# Shaping a nanobody against a cadherin domain of Protocadherin-16

This site on a cadherin domain of human Protocadherin-16 mixes small nonpolar patches with charged side chains and exposed backbone. A binder has to cover the greasy parts while giving the polar groups partners to replace the water they lose. Every structure here, and the direction of every binding change, comes from computation and has not been checked by experiment.

Target sequence: GSAHLSLEVPEGQDPQTLTMLRASDPDVGANGQLQYRILDGDPSGAFVLDLASGEFGTMRPLDREVEPAFQLRIEARDGGQPALSATLLLTVTVLDANDHAPAF

Starting nanobody: QVQLQESGGGLVQAGGSLRLSCAASGYTSGIRAMGWYRQAPGKEREFVAAIDPSGKTSYADSVKGRFTISRDNAKNTVYLQMNSLKPEDTAVYYCAAYVFPTFDSEIYWGQGTQVTVSS

The two are predicted to dock like this:
């Protein structure tokens, strides 16, 4: 029962922002700010996630033949005592550079 | 705007080592990753290595185990230690900074530094 997001990214592109992640947790703690982390799913270092802003993007070009998809667990954590958190399951599918309709 | 100053290129014999440096200045608070690309004559630019502010690294398969990227966040500087160099590593090496000043991402490039590996 976690939030899910799916993204599609063409292979071979220069590093770029893919989306801004935003948790809508109604229990945002006393500090009002959330911190975002990739908990797992990126052992090769393909992505960057800004701790404060939630800006999510690639850190290098992706290669579909090496890694056709990523399944990331993203945490949004408040500054409370104890800290409260929510988890997002994020699937990134790497598209073939020629993943266009066949041409006749 | 981000300015990138590369240094450390040169001529080295096969099997040798070089260390490249890249210092960033200007709008550095928006940098989300820094890294290195390279371009040999007549070839497309290719990714070499990158590092983010947390120290997470990524490498091209062709350099893994031979090259090490590292950083000094206080100086906004990244380093590429290149060991066991081969003639195939000959290229202009470009520093790159991936920046998020807005939702539209920007990548900034240095002027390049020549690395030549002689056999």
């Amino acid at each position: 029962g976690s939030a899910h997001l799916s993204l599609e990214v063409p292979e071979g592109q220069d590093p770029q922002t893919l989306t801004m992640l935003r948790a809508s947790d109604p229990d945002v703690g006393a500090n009002g700010q959330l911190q975002y982390r990739i908990l797992d799913g990126d052992p090769s270092g393909a992505f960057v996630l800004d701790l404060a802003s939630g800006e999510f993007g690639t850190m290098r070009p992706l290669d579909r033949e090496v890694e056709p998809a990523f399944q990331l667990r993203i945490e949004a954590r408040d500054g409370g005592q104890p800290a409260l958190s929510a988890t997002l399951l994020l699937t990134v599918t790497v598209l073939d550079a020629n993943d266009h309709a066949p041409a006749f | 705007q981000v300015q990138l100053q590369e240094s450390g290129g040169g001529l080295v014999q096969a099997g040798g080592s070089l260390r490249l440096s890249c210092a960033a200045s200007g709008y550095t608070s928006g940098i989300r990753a820094m890294g290195w690309y390279r371009q040999a004559p007549g070839k497309e630019r290719e990714f070499v290595a990158a590092i983010d502010p947390s120290g997470k690294t990524s490498y091209a398969d062709s350099v893994k185990g031979r090259f090490t990227i590292s950083r000094d966040n206080a100086k906004n500087t990244v380093y590429l230690q290149m060991n066991s160099l081969k003639p195939e590593d000959t290229a202009v090496y470009y520093c790159a900074a991936y920046v998020f000043p807005t939702f539209d991402s920007e990548i900034y490039w240095g002027q390049g530094t020549q690395v030549t590996v002689s056999s």

Numbering is sequential along each chain and follows no antibody scheme. Residues belong to the binder unless marked as the target's.

At the start, CDR2 lies against target Gly45 and Met59, CDR3 reaches target Pro15 to Thr17, and Arg32 of CDR1 pairs with target Asp50. Framework Tyr37 and Phe47 cover target Pro61. Each round edits the best design so far, called the working design.

## Round 1: S58R, T102V

Ser58 hydrogen-bonds to target Arg60 and to the backbone of target Ser44 and Gly45, while Thr102 has no steady partner. Set against the working design, the variant is predicted to bind far worse. It cannot be placed reliably on the target. Arginine may crowd the serine's niche and repel target Arg60, though its effect is not isolated. Neither edit is kept.

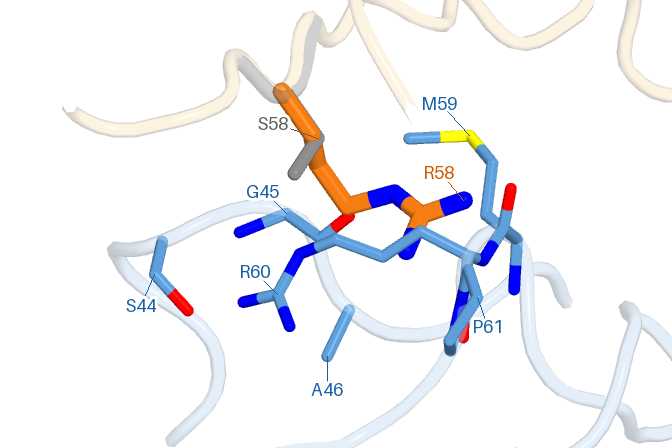
S58R laid onto the earlier pose, with the old side chain gray, the new one orange and target residues, including Ser44, Gly45 and Arg60, blue. Each close-up shows one of several predicted models, with close polar atoms joined by dashes; some don't hold up in repeat predictions, and the text doesn't count them.

## Round 2: S58F, F100R, T102N

Ser58 and Thr102 change again, along with Phe100, which rests against target Thr17 and Glu55. The binder bearing these edits is expected to engage the target far less tightly than the working design. No dependable complex emerges, plausibly in part because phenylalanine cannot supply the serine's hydrogen bonds. The edits are dropped.

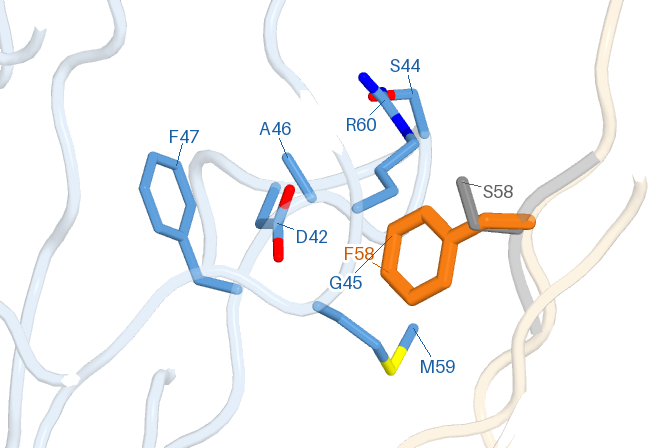
S58F laid onto the earlier pose, beside target Ser44, Gly45 and Arg60.

## Round 3: A50K, S58E, T102Y, I107F

Alongside Ser58 and Thr102, this round replaces Ala50 and Ile107, which graze target Met59 and Pro15 respectively. The variant loses much of its predicted affinity and is discarded. Its placement is uncertain, but two long, charged side chains may not fit where CDR2 closely approaches the target.

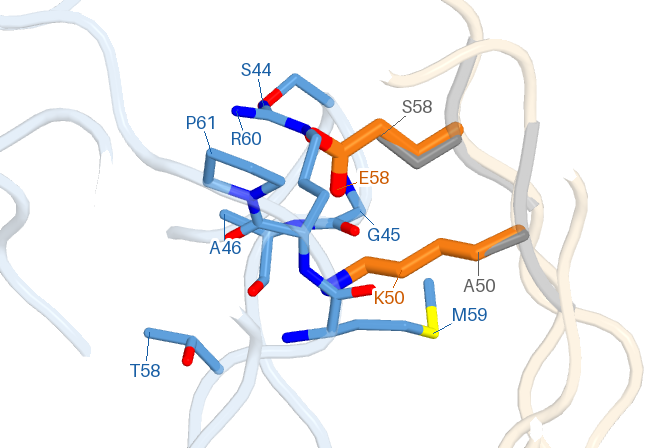
S58E and A50K laid onto the earlier pose, near target Gly45, Met59 and Arg60.

## Round 4: F103Y, D104G

Neither Phe103 nor Asp104, both in CDR3, holds a steady contact. Compared with the working design, the variant's computed binding is about the same. Tyr103 brushes target Thr17, Leu18 and Thr19, and the Gly104 backbone hydrogen-bonds to target Thr17. These additions apparently bring little net benefit, and the working design stays.

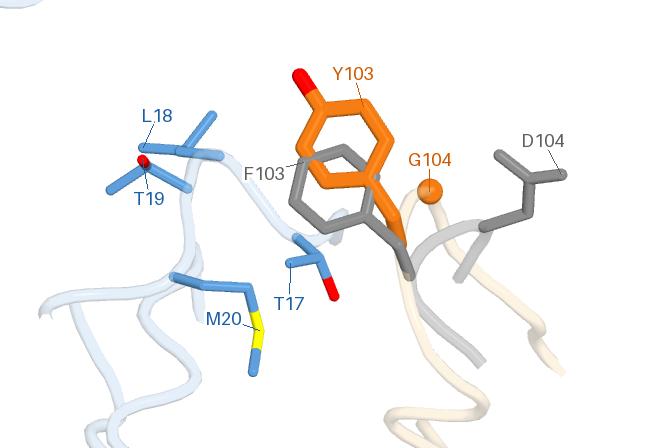
F103Y and D104G beside target Thr17, Leu18 and Thr19.

## Round 5: P53R, Y98L, D104G

Tyr98 lies against target Pro15, Gln16 and Val48 and hydrogen-bonds to the backbone of target Gln16 and Thr17. Pro53 and Asp104 lack steady partners. The edited binder is predicted to engage the target more tightly than the working design, and all three edits carry forward.

Leu98 keeps only the contact with target Pro15, Arg53 just reaches target Asp50, and Gly104 makes no lasting contact. These contacts do not explain the gain. Leucine may fit more easily, or the added positive charge may suit an acidic target.

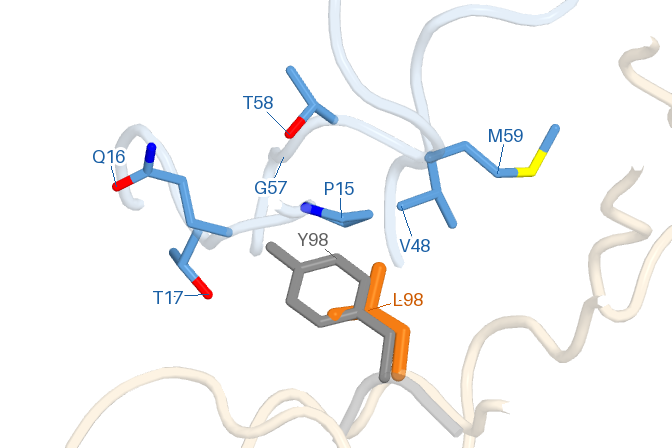
Y98L among target Pro15, Gln16, Thr17 and Val48.

## Round 6: S54Y, P101L

Ser54 in CDR2 has no steady contact, and Pro101 in CDR3 only skims target Glu55. The variant gains predicted affinity and becomes the working design. Tyr54 lies against target Leu51 and hydrogen-bonds to its backbone, while Leu101 finds no partner. Tyrosine's combination of ring and hydroxyl plausibly suits this loop, although removing the proline could also help by relaxing CDR3.

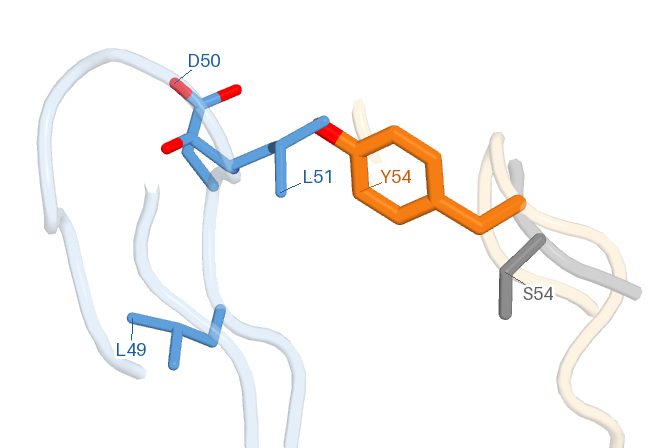
S54Y beside target Leu49, Asp50 and Leu51.

## Round 7: D52S, K56F, S58D

Asp52 sits against target Met59, and Ser58 retains its hydrogen bonds. Lys56 forms a salt bridge with target Asp42, touches target Gly45 and hydrogen-bonds to the backbone of target Phe47. Against the working design, the variant's modelled binding is far inferior, and no trustworthy pose results. Losing the lysine's charge while placing a carboxylate near backbone carbonyls probably disrupts this polar patch. Nothing is kept.

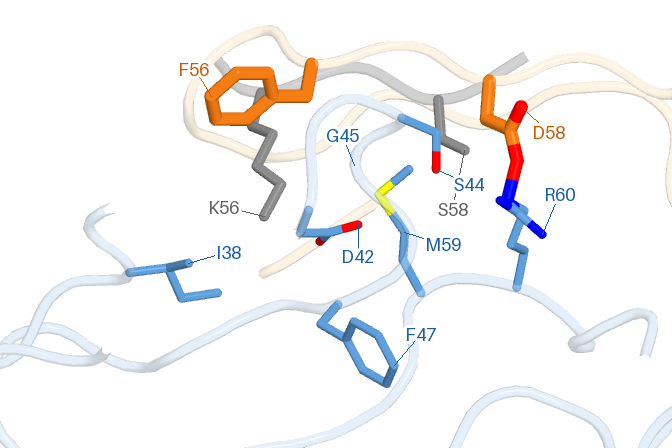
S58D and K56F with target Asp42, Gly45, Phe47 and Arg60.

## Round 8: Y54W, S58T, L98F

Tyr54 holds target Leu51, Ser58 bonds to target Ser44, Gly45 and Arg60, and Leu98 covers target Pro15. With these edits, the binder is predicted to engage far less tightly than the working design, which stays.

Trp54 touches target Asp50 and Leu51 without the backbone hydrogen bond. Thr58 adds packing against target Met59 and Arg60 but loses the bond to target Gly45. Phe98 still meets target Pro15, yet Ile107 loses its packing there, as do Ala33 and Ala50 on target Met59. The larger side chains may be propping the surfaces apart.

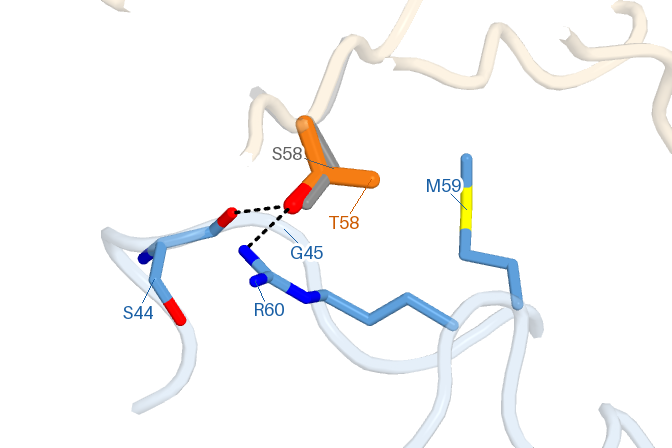
S58T among target Ser44, Gly45, Met59 and Arg60.

## Round 9: A33V, A50F, K56R, S105H

Ala33 and Ala50 both rest on target Met59, Lys56 pairs with target Asp42, and Ser105 hydrogen-bonds to target Thr17. The variant suffers a large loss of predicted affinity and is set aside. Its contacts cannot be assigned with confidence. Every edit enlarges a residue already touching the target, so crowding is a reasonable guess.

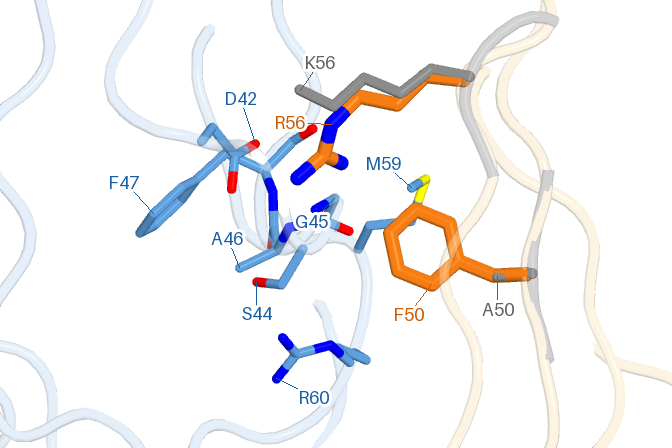
K56R and A50F laid onto the earlier pose, near target Asp42, Phe47 and Met59.

## Round 10: I51L, Y54F, S105N

Ile51 grazes target Met59, while the hydroxyl-bearing Tyr54 and Ser105 bond to target Leu51 and Thr17 respectively. Set beside the working design, the variant shows inferior computed binding and is not adopted.

Binder Leu51 still grazes target Met59, but Phe54 only skims target Leu49 and Leu51, and Asn105 has no steady partner. The working design's salt bridge between Arg53 and target Asp50 also disappears. These lost polar links likely account for the decline.

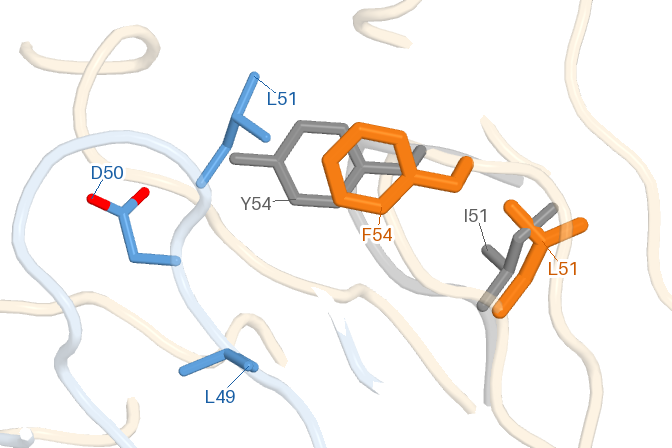
Y54F and I51L with target Leu49, Asp50 and Leu51.

## Round 11: Y54S, L98Y, F100Y, F103D

Tyr54, Leu98 and Phe100 contact target Leu51, Pro15 and Glu55 respectively, and Phe103 has no steady partner. This binder is expected to hold the target far less tightly than the working design, so the edits are dropped.

Ser54 and Asp103 make no lasting contact, and Arg53 loses its salt bridge. Tyr98 meets target Pro15 without regaining its original hydrogen bonds, while Tyr100 touches target Val48 and Glu55. The weakened CDR2 contacts may outweigh that extra packing.

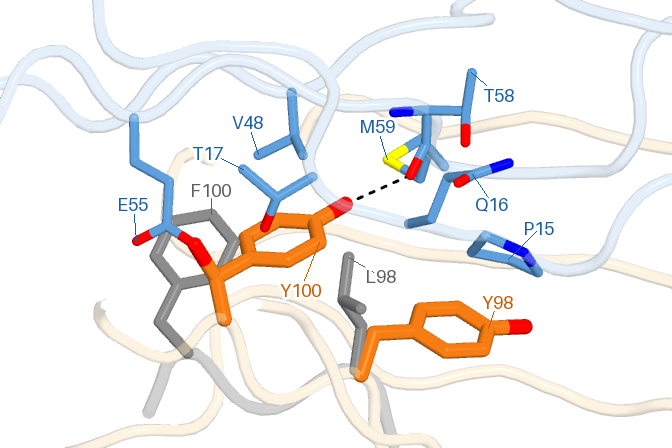
F100Y and L98Y near target Pro15, Val48 and Glu55.

## Round 12: A50I, K56D, T57S, S58D

Ala50, Lys56 and Ser58 meet target Met59, Asp42 and Arg60 respectively, and Thr57 lightly touches target Ser44, Gly45 and Met59. The variant's predicted affinity falls sharply, and it is rejected. No reliable binding arrangement is found. Asp56 would face target Asp42, probably turning attraction into repulsion.

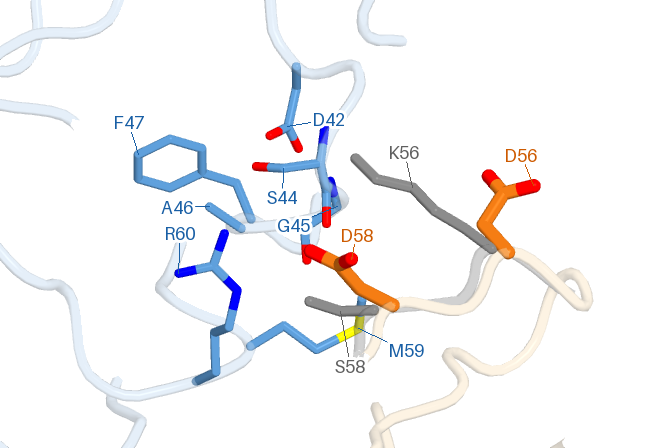
S58D and K56D laid onto the earlier pose, beside target Asp42, Gly45 and Arg60.

## Round 13: Y54F, L98I, F100R

These edits replace the residues lying on target Leu51, Pro15 and Glu55, in that order. Compared with the working design, the variant is predicted to bind far worse and is not kept. Arg100 gains a salt bridge with target Glu55 and Ile98 touches target Pro15 and Met59, but Phe54 has no steady contact. An exposed ion pair may not repay the missing hydroxyl, and the branched isoleucine may fit awkwardly.

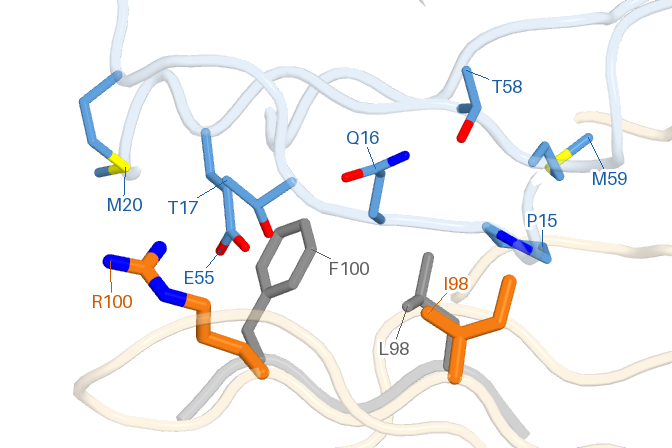
F100R and L98I with target Pro15, Glu55 and Met59.

## Round 14: A50V, L98F, F100L, S105G

The outgoing residues contact target Met59, Pro15, Glu55 and Thr17 respectively. The binder carrying these edits is modelled as engaging much less tightly than the working design, which stands.

Val50, Phe98 and Leu100 keep those partners, Leu100 adds target Asp50, and the Leu101 backbone bonds to target Glu55. However, Gly105 lets go of target Thr17, and Ala33 and Ile107 lose their packing. Both also lose it in round 8, which suggests that the shared Phe98 acts as a wedge.

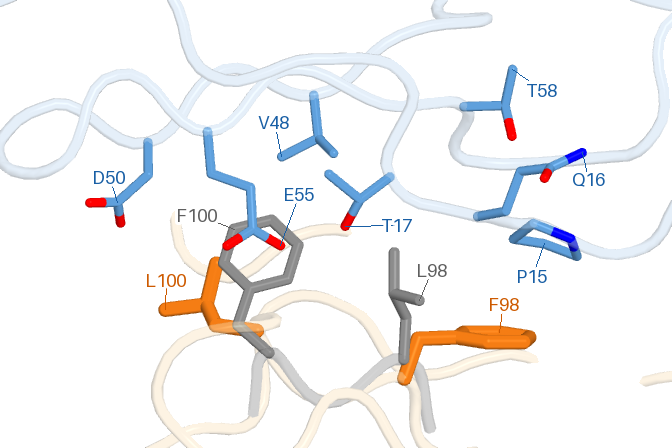
F100L and L98F near target Pro15, Asp50 and Glu55.

## Round 15: F100Y, S105T, I107Q

Phe100 leans on target Glu55, Ser105 bonds to the backbone and side chain of target Thr17, and Ile107 covers target Asp14 and Pro15. The variant loses predicted affinity and is dropped. Tyr100 adds no contact, Thr105 loses the backbone bond, and Gln107 keeps only target Pro15. The looser hold on target Thr17 is one plausible cause.

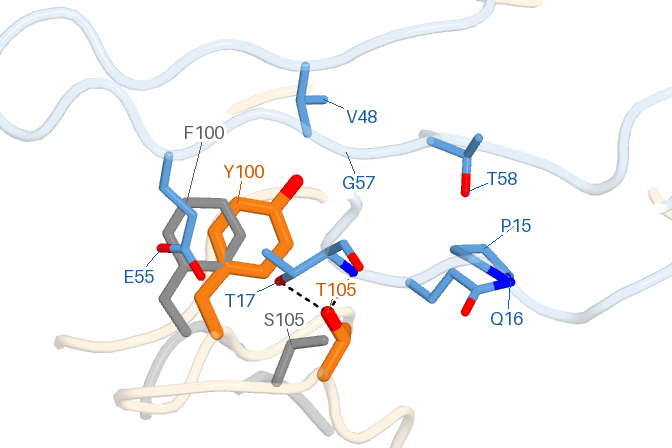
F100Y and S105T beside target Thr17 and Glu55.

## Round 16: F100A, F103Y, E106K, I107V

Phe100 rests on target Glu55 and Ile107 on target Asp14 and Pro15, whereas Phe103 and Glu106 have no steady partners. Set against the working design, the variant's predicted binding is superior, and all four edits carry forward.

Ala100 scarcely reaches target Glu55, Val107 retains target Pro15, and Tyr103 and Lys106 make no lasting contact. The contacts leave the gain unexplained. A less bulky CDR3 may settle more easily, or the charge reversal may attract the acidic target from a distance.

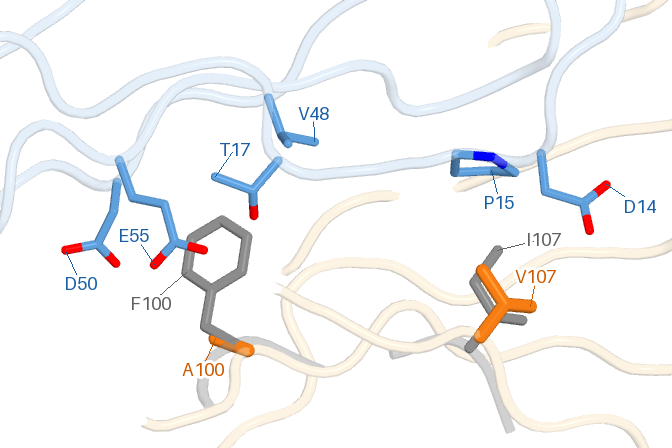
F100A and I107V with target Asp14, Pro15 and Glu55.

## Round 17: R32S, R53Y, S58T

Arg32 now forms a salt bridge with target Glu55, and Arg53 another with target Asp50. Ser58 still bonds to target Ser44, Gly45 and Arg60. The edited binder is predicted to engage far less tightly than the working design and is discarded. Its pose is unresolved. Removing both bridges probably hurts, and threonine's extra methyl group may add crowding.

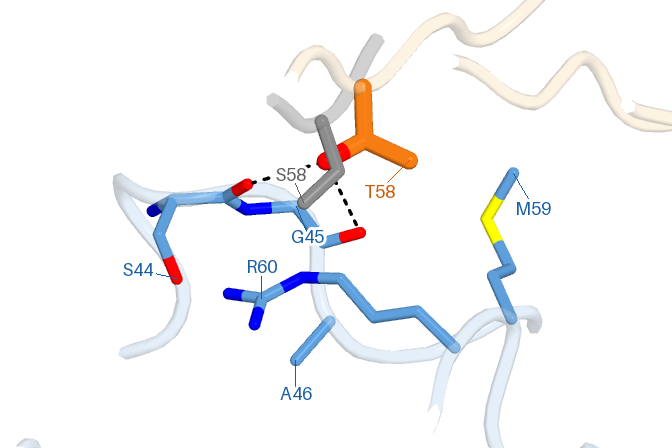
S58T beside target Ser44, Gly45 and Arg60.

## Round 18: A33G, D52S, S58R

Ala33 and Asp52 lie against target Met59, while Ser58 bonds to target Ser44, Gly45 and Arg60. The variant loses much of its computed affinity and is not retained. It has no convincing placement. As in round 1, arginine is probably too large, and the other edits may thin the packing around target Met59.

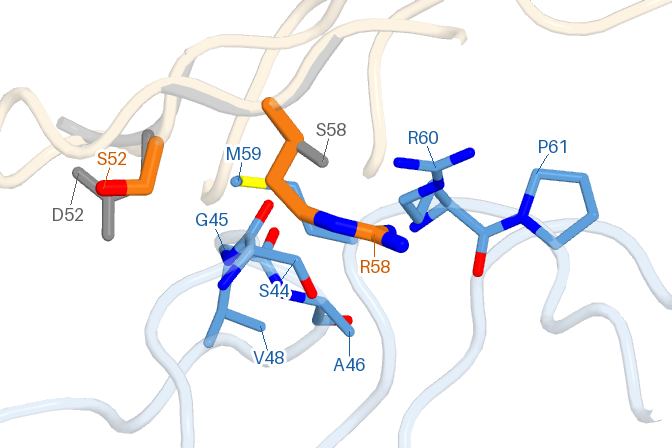
S58R and D52S laid onto the earlier pose, near target Gly45, Met59 and Arg60.

## The resulting design

The best design is the one from round 16, predicted to bind far better than the start. It carries P53R, Y98L and D104G from round 5, S54Y and P101L from round 6, and F100A, F103Y, E106K and I107V from round 16.

Final sequence: QVQLQESGGGLVQAGGSLRLSCAASGYTSGIRAMGWYRQAPGKEREFVAAIDRYGKTSYADSVKGRFTISRDNAKNTVYLQMNSLKPEDTAVYYCAALVALTYGSKVYWGQGTQVTVSS

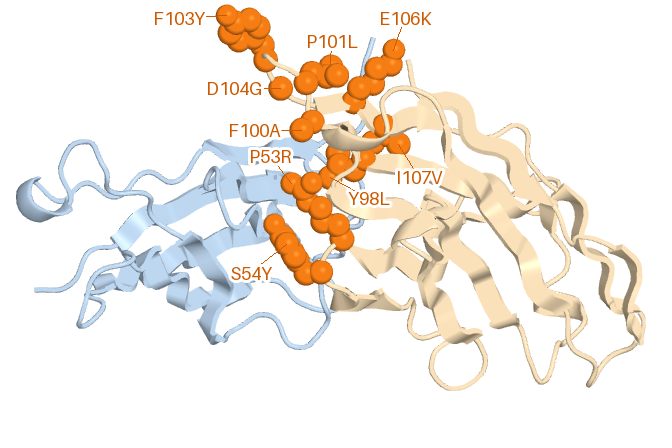
The whole final complex, with the target pale blue, the binder pale orange and the side chains that differ from the start as orange spheres.

## What this target wants from a binder

The predictions favor a closely fitted, polar CDR2. Ser58 supplies a small hydroxyl to target Ser44, Gly45 and Arg60, and every variant replacing it fares far worse, though always with other edits present. Tyr54 and Ser105 add hydrogen bonds to the backbone at target Leu51 and Thr17. Positive side chains meet the acids, with Lys56 at target Asp42, Arg53 at target Asp50 and Arg32 at target Glu55.

For packing, the predictions favor modest size: Ala33 and Ala50 alongside Asp52 on target Met59, and Leu98 and Val107 on target Pro15. Framework Tyr37 and Phe47, never varied, cover target Pro61. Position 100 does not need a ring, at least in the final CDR3.

Because the edits come in groups, the cautions for single positions are inferences. The predictions argue against enlarging positions 50 and 58, putting an aromatic ring at 98, replacing Lys56, or removing the hydroxyls at 54 and 105. They also favor preserving the existing fit over collecting new contacts at its expense.